A nanobody against a Dabb family protein from Oceanispirochaeta

Target sequence: MIKHVVMWTLKDKTKAEELKKAIDSMKGKISSLTDIECGINYNENADCDLVLISMHKTRQDLDAYQVDPIHKEVGVLIGGSVSSRHAVDFEY

Starting nanobody, numbered sequentially along the chain: EVQLLESGGGLVQPGGSLRLSCAASGRTFSTYLIGWFRQAPGKGREFVATISASGSWTYYGDSVKGRFTISRDNSKNTAYLQMNSLRAEDTAVYYCAALGRYYGGNSIEELYDYWGQGTQVTVSS

The predicted pose of the binder on its target:
Amino acid sequence: MIKHVVMWTLKDKTKAEELKKAIDSMKGKISSLTDIECGINYNENADCDLVLISMHKTRQDLDAYQVDPIHKEVGVLIGGSVSSRHAVDFEY
Amino acid sequence: EVQLLESGGGLVQPGGSLRLSCAASGRTFSTYLIGWFRQAPGKGREFVATISASGSWTYYGDSVKGRFTISRDNSKNTAYLQMNSLRAEDTAVYYCAALGRYYGGNSIEELYDYWGQGTQVTVSS
Repeated sequence: MIKHVVMWTLKDKTKAEELKKAIDSMKGKISSLTDIECGINYNENADCDLVLISMHKTRQDLDAYQVDPIHKEVGVLIGGSVSSRHAVDFEY
Repeated sequence: EVQLLESGGGLVQPGGSLRLSCAASGRTFSTYLIGWFRQAPGKGREFVATISASGSWTYYGDSVKGRFTISRDNSKNTAYLQMNSLRAEDTAVYYCAALGRYYGGNSIEELYDYWGQGTQVTVSS
């Protein structure tokens, strides 16, 4: 099993709910995506504003997720809204 | 991978129209999201518009929404940018770009893997 974790800072923090809705909307629509969760940071002293945690059965499924047309559309919306991105992929 | 070549730029009066083309060669065009970006002299690259691989989803920058229309014809391996109601501030080099695999980035332009050489659009009376 693979977890894909991404953390962002937002150009405009008031868009966090809109981006969370877009991320959550992918759940159940992408066969290579086992599960997904999106969190909005509540701690004003934290480094980042928004987190995505996705789960995939295999490394090949994570690769398929990265080329999935639904994911790419959501990715463009996120890319227009962020000032930084950090990511880690790991097996569990 | 894909190679991209823009065409259709030129000189046009304010209020006029132009249609840019982005011809693609190489591997499967129909799997790429296509975007248009522009860069005015002395400025950074600005996102203009993007279109999904199927053509069913589009997204526009705020400065061009309602005036520009992105489209594609996968049978011709070509994307288009129809630019209407042109203004002096639309003067820029326009670049076509392709997103094949999403790696993420710190900005929207970093999402796009492949880039054309650009075509000049000049809006002047």

Every structure and binding outcome here comes from computed models, not from measurement.

Mutant 1 combines T31L, Y59F and L111V. Thr31 in CDR1 makes a backbone hydrogen bond to the target's Lys72, Tyr59 in CDR2 lies against target Val76 and Leu77, and Leu111 in CDR3 also meets that valine. The resulting binder is predicted to be far looser than the starting design, which remains the running best. No reliable pose emerges, and the loss cannot be assigned to any one substitution.

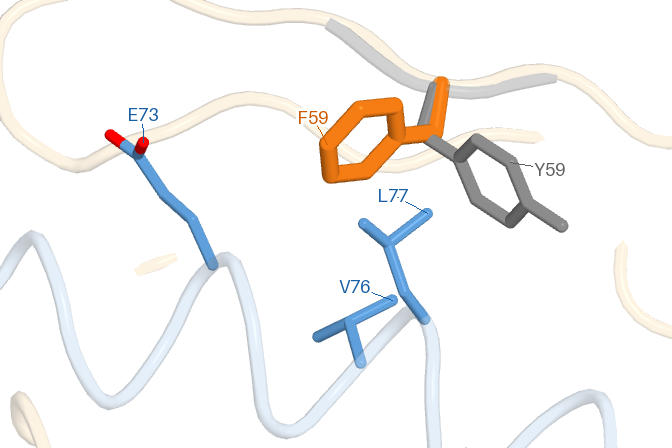
Y59F, laid onto the earlier design's pose near Glu73, Val76 and Leu77, with the old side chain gray, the new one orange and target residues blue. In every panel, a dashed line is a polar contact in that particular model; the discussion ignores those that don't recur across predictions.

Mutant 2 carries L33I, S52P and Y103W. Leu33 in CDR1 rests on the target's Lys72 and Ser52 in CDR2 on its Glu73, while Tyr103 in CDR3 makes a backbone hydrogen bond to target Arg85. As a result of these substitutions, much of the predicted affinity is lost. The complex has no dependable model. Proline may strain CDR2, but either other change could be responsible.

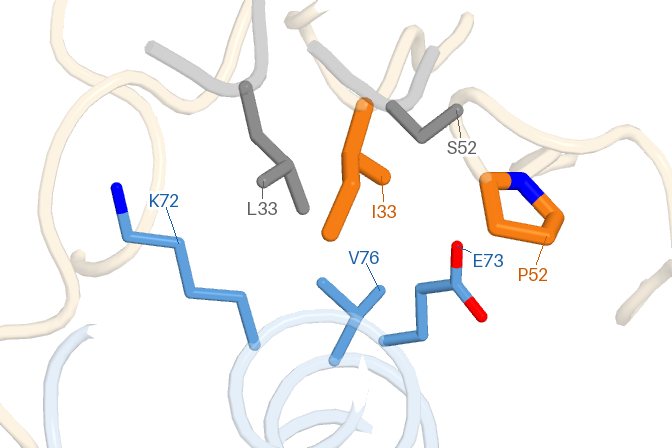
L33I and S52P near target Lys72, Glu73 and Val76.

Mutant 3 is N106D, in CDR3. Asn106 touches Ser84 on a target strand and hydrogen-bonds to the backbone of the neighbouring Arg85. The variant is predicted to bind much worse, with no convincing pose. Aspartate keeps the shape of asparagine but adds a negative charge and cannot donate a side-chain hydrogen bond, which may be costly in this version of the loop.

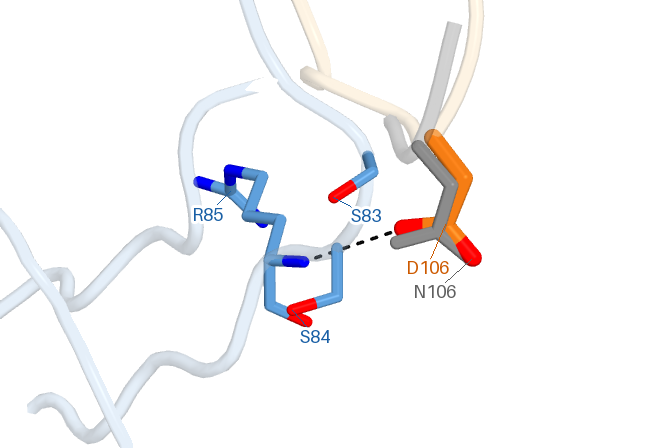
N106D beside target Ser83, Ser84 and Arg85.

Mutant 4 is G105R, at a CDR3 glycine that only grazes the target's Val82 and Arg85. The computed call is greatly weakened binding relative to the running best. The binder finds no settled position. A long, positive side chain may be hard to fit so near the target's own arginine.

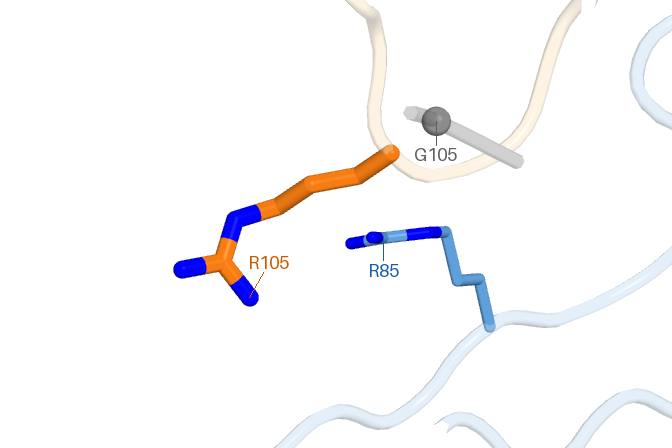
G105R near target Arg85.

Mutant 5 is Y103R, replacing the tyrosine whose contact is a backbone hydrogen bond to the target's Arg85. The resulting binder is predicted to be tighter and becomes the running best. Arg103 keeps the same bond and adds no new one, so the contacts do not explain the gain.

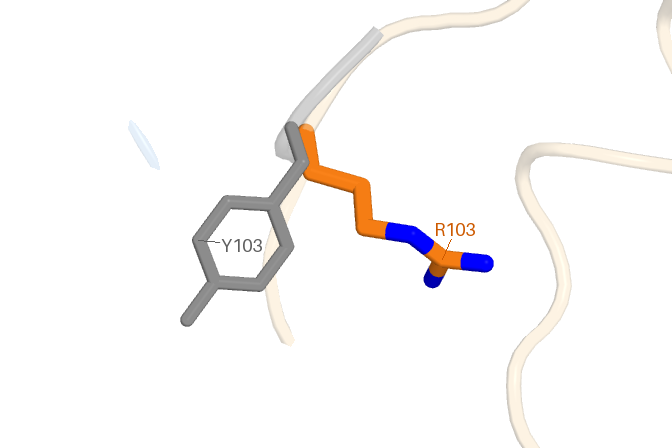
Y103R, with no target residue close enough to be drawn.

Mutant 6 brings together Y102L, G105P and L111K in CDR3. Tyr102 forms a backbone-to-backbone hydrogen bond with the target's Gln66 and nestles against its Gln66, His71 and Gly75. Gly105 skims target Val82 and Arg85, and Leu111 covers target Val76. With these substitutions, predicted affinity falls steeply and no pose is trustworthy. Removing a ring, stiffening the loop and putting a charge against a valine are all plausible causes.

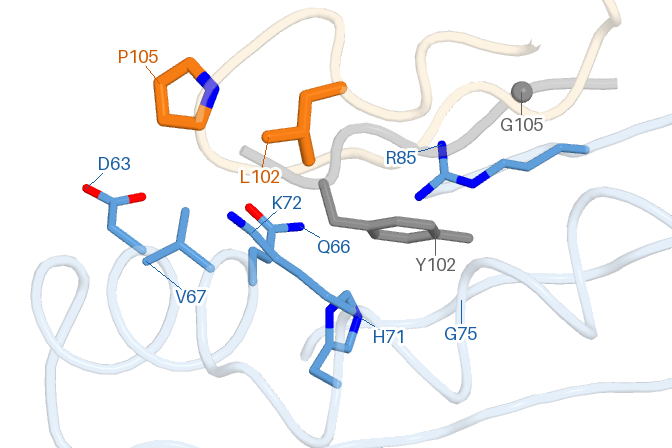
Y102L and G105P, with target residues including Gln66, His71, Gly75 and Arg85.

Mutant 7 carries R101L, G105W and S107H, all in CDR3. Arg101 forms a salt bridge with the target's Asp63 and lies along its Gln66 and Val67. Gly105 lightly touches target Val82 and Arg85, as Ser107 does target Gly79. This variant is expected to bind far worse. It yields no reliable complex. Leucine cannot form the salt bridge and the two new rings may crowd the loop, but these effects are not separated.

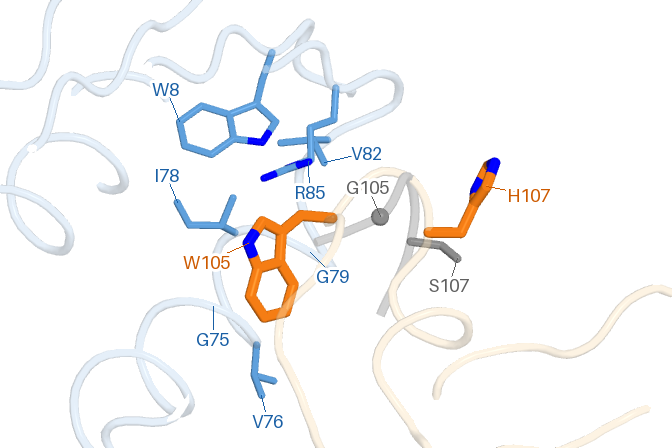
G105W and S107H, with target residues including Trp8, Gly79, Val82 and Arg85.

Mutant 8 repeats N106D, now with Arg103 in the binder. Asn106 still meets the target's Ser84 and the backbone of its Arg85. The predicted call is essentially unchanged binding, and the running best stays. Asp106 preserves both contacts. The binder differs from mutant 3 only at position 103, so the arginine may offset the added negative charge, although the contacts do not show this.

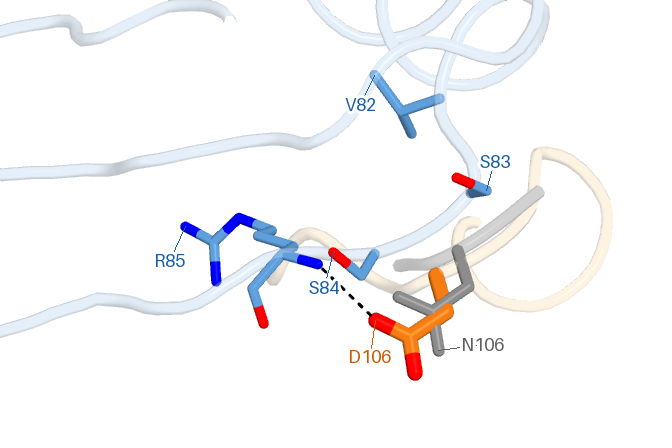
N106D beside target Val82, Ser83, Ser84 and Arg85.

Mutant 9 combines A53E, N106D and S107N. Ala53 in CDR2 has no consistent target contact, Asn106 engages target Ser84 and Arg85, and Ser107 brushes target Gly79. The resulting binder is predicted to be tighter than the running best and replaces it, carrying all three substitutions forward. Glu53 reaches the target's Pro69 and forms a salt bridge with its Lys72. Asp106 keeps the earlier contacts, and Asn107 only grazes target Gly79 and Val82. Since N106D alone was neutral, the new charge pair is a plausible explanation, but A53E is never tested apart from S107N.

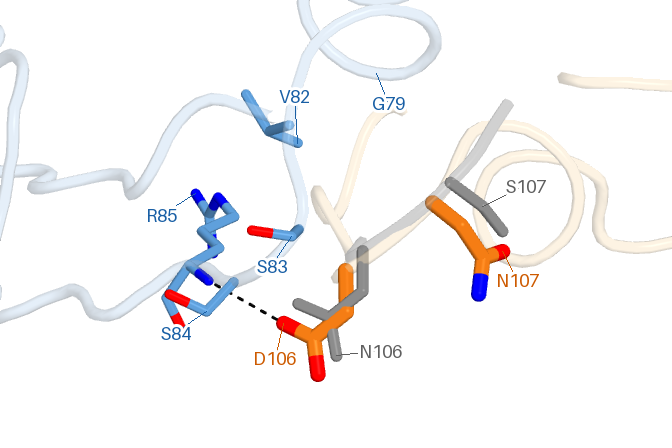
N106D and S107N near target Gly79, Val82, Ser83, Ser84 and Arg85.

Mutant 10 carries I34M, W57F and R101I. Ile34 in CDR1 has no steady contact, Trp57 in CDR2 lies on the target's Glu73 and Val76, and Arg101 spans target Asp63, Gln66 and Val67. As a result of these changes, predicted affinity is lost. Met34 stays out of the interface, Phe57 keeps target Glu73 but trades Val76 for Leu77, and Ile101 retains only target Val67. The missing salt bridge and the smaller ring may both contribute.

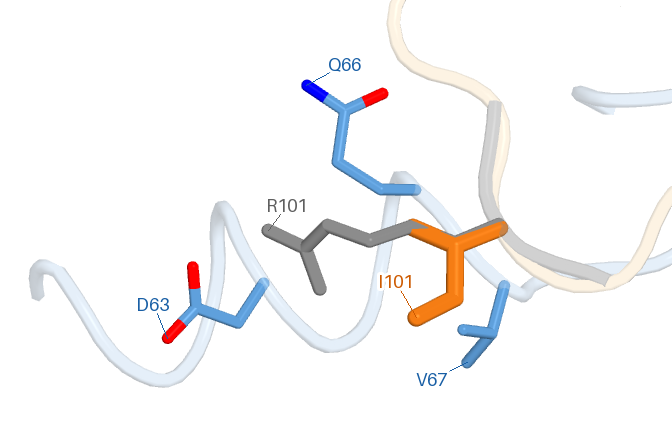
R101I near target Asp63, Gln66 and Val67.

Mutant 11 is G55S, at a CDR2 position with no regular target contact. The variant is predicted to bind about as well as the running best and is not kept. Ser55 also stays clear of the target, so its hydroxyl apparently has little to offer or disturb.

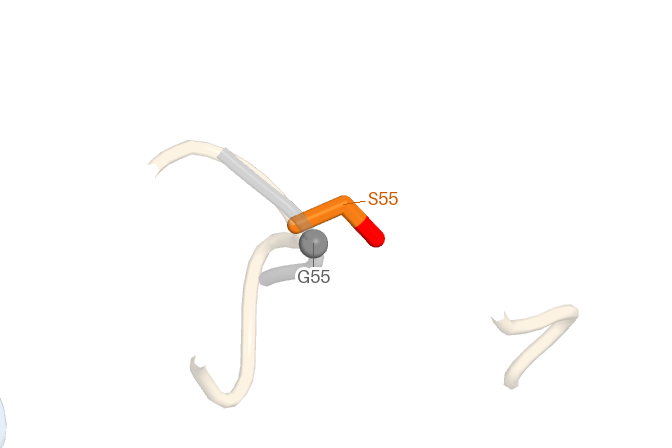
G55S, with no target residue within drawing range.

Mutant 12 is Y102K. Tyr102 bonds to the backbone of the target's Gln66 and fits against its Gln66, His71 and Gly75. The computed call is severely weakened binding, and the substitution is dropped. No credible pose remains. Lysine could in principle make the same backbone bond, so the likelier problem is a flexible, charged chain where a flat ring lay against the helical surface.

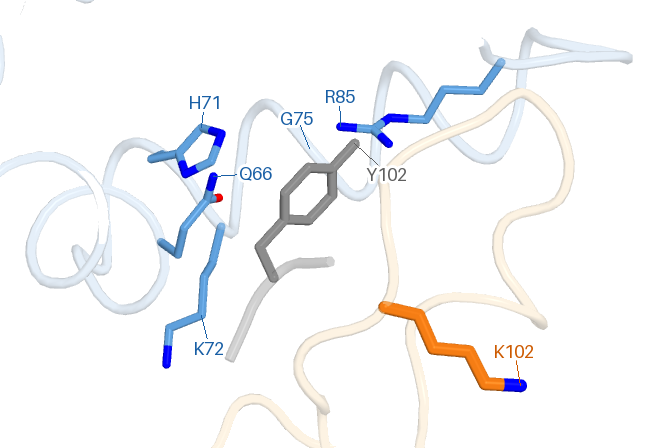
Y102K, laid onto the earlier design's pose near target Gln66, His71, Lys72, Gly75 and Arg85.

Mutant 13 is S56G, removing a CDR2 side chain that has no lasting contact with the target. The resulting binder is predicted to be about as tight as the running best, which stays. Gly56 makes no steady contact either, and the added flexibility seems harmless.

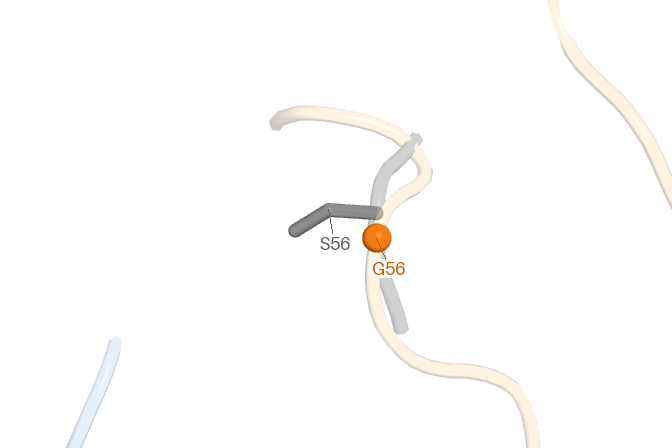
S56G, with no target residue near enough to draw.

Mutant 14 is T31H, at the CDR1 residue with a backbone hydrogen bond to the target's Lys72. Predicted affinity is neither clearly gained nor lost, and threonine is retained. His31 makes the same bond, as might be expected of a contact that uses the main chain.

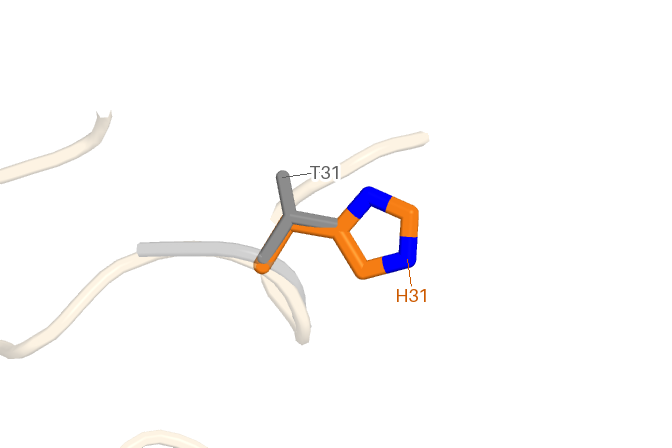
T31H, with no target residue close enough to appear.

Mutant 15 is R101D, reversing the charge that pairs with the target's Asp63 on a side chain that also touches target Gln66 and Val67. The variant is predicted to bind far worse and is set aside. Asp101 keeps only the valine contact, and the binder's Arg103 loses its backbone bond to target Arg85. An acid facing an acid probably repels, and the disturbance appears to spread along CDR3.

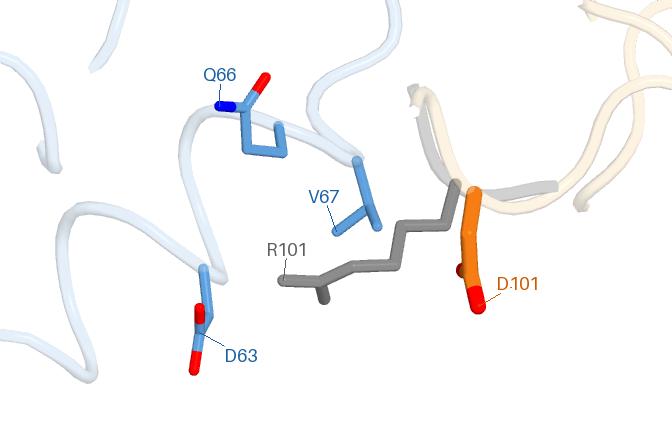
R101D near target Asp63, Gln66 and Val67.

Mutant 16 combines L33I, S52Q and I108A. Leu33 and Ser52 meet the target's Lys72 and Glu73, respectively. Ile108 in CDR3 sits on target Val76 and Gly80 and forms a backbone-to-backbone bond with target Gly79. The predicted call is much weaker binding, with no dependable pose. Alanine would give up much of the nonpolar packing. However, this mutant and mutant 2 both alter positions 33 and 52, so those remain suspects too.

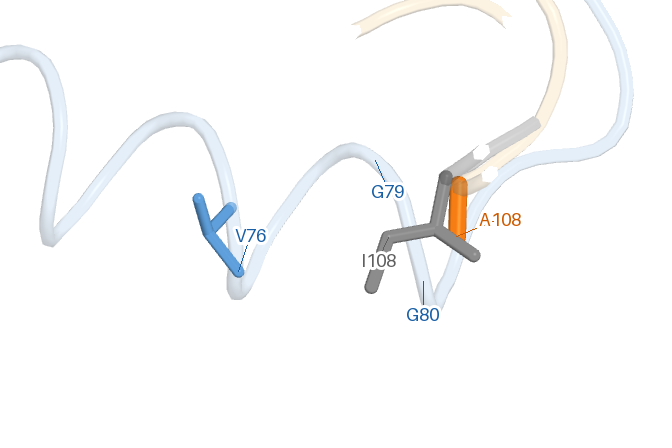
I108A near target Val76, Gly79 and Gly80.

Mutant 17 carries Y59F, G105S and L111M. Tyr59 rests on the target's Leu77, Gly105 skims its Val82 and Arg85, and Leu111 touches its Val76. The resulting binder is predicted to be about as tight as the running best and is not adopted. Phe59 and Met111 keep their nonpolar partners, and Ser105 also brushes target Gly79. The binder's Asp106 gains contact with target Ser83, but the hydrogen bonds from binder Arg103 and Asp106 to target Arg85, and from binder Ile108 to target Gly79, disappear. The contacts do not explain why this costs so little.

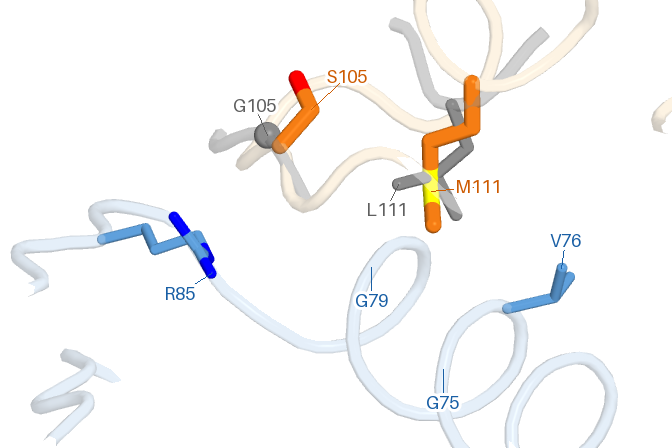
L111M and G105S near target Gly75, Val76, Gly79 and Arg85.

Mutant 18 is Y102W, enlarging the ring that lies against the target's Gln66, His71 and Gly75. As a result, a large share of predicted affinity is lost, and tyrosine stays. Trp102 keeps those contacts and the backbone bond to target Gln66. Further along the binder, however, Arg103 loses its bond to target Arg85 and Asp106 leaves target Ser84. The bulkier ring may fit only by displacing the rest of the loop.

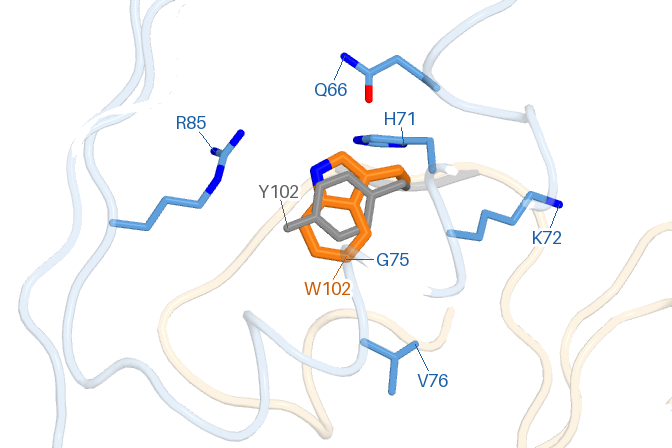
Y102W, with target residues including Gln66, His71, Gly75 and Arg85.

Mutant 19 is W57K, replacing the CDR2 ring that covers the target's Glu73 and Val76. The variant is predicted to bind worse and is not kept. Lys57 touches the glutamate without forming a salt bridge and loses the valine. Phe57 in mutant 10 also lost that contact, suggesting that tryptophan's broad face is useful here.

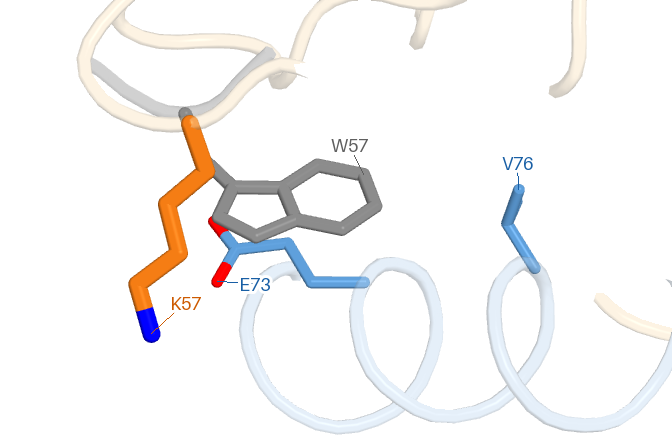
W57K near target Glu73 and Val76.

The best design overall is mutant 9, carrying A53E, Y103R, N106D and S107N. It is predicted to bind far better than the starting nanobody, and its interface is modelled with confidence.

Final sequence: EVQLLESGGGLVQPGGSLRLSCAASGRTFSTYLIGWFRQAPGKGREFVATISESGSWTYYGDSVKGRFTISRDNSKNTAYLQMNSLRAEDTAVYYCAALGRYRGGDNIEELYDYWGQGTQVTVSS

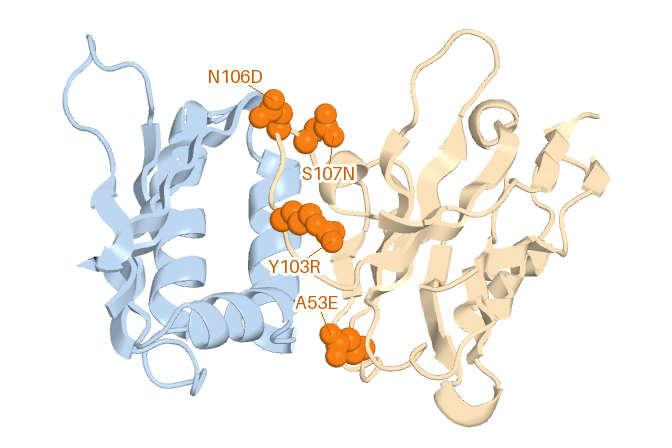
The whole final complex, with the target pale blue, the binder pale orange and side chains that differ from the start as orange spheres.

Against this target, the predictions favor a binder that covers the helical surface from Asp63 to Gly80 and reaches the strand at Ser84 and Arg85. The clearest preferences are in CDR3: arginine at 101 to pair with target Asp63, and tyrosine at 102 against target Gln66, His71 and Gly75. Arginine is preferred to tyrosine at binder position 103, for reasons the contacts leave open, and aspartate at 106 is tolerated alongside it. Glutamate at binder position 53 complements target Lys72, though its benefit is not isolated.

The models also favor keeping nonpolar cover over target Val76 and Leu77, supplied by the binder's Trp57, Tyr59, Ile108 and Leu111, and keeping its Leu33, Ser52 and Leu99 against target Lys72 and Glu73. Much of this rests on contacts or combined substitutions. Binder positions 31, 55 and 56 accept the single changes tried, and Phe59, Ser105 and Met111 are tolerated together. The predictions argue against an acid at binder position 101, lysine or tryptophan at 102, lysine at 57, arginine and probably other bulky residues at 105, and Asp106 while Tyr103 remains.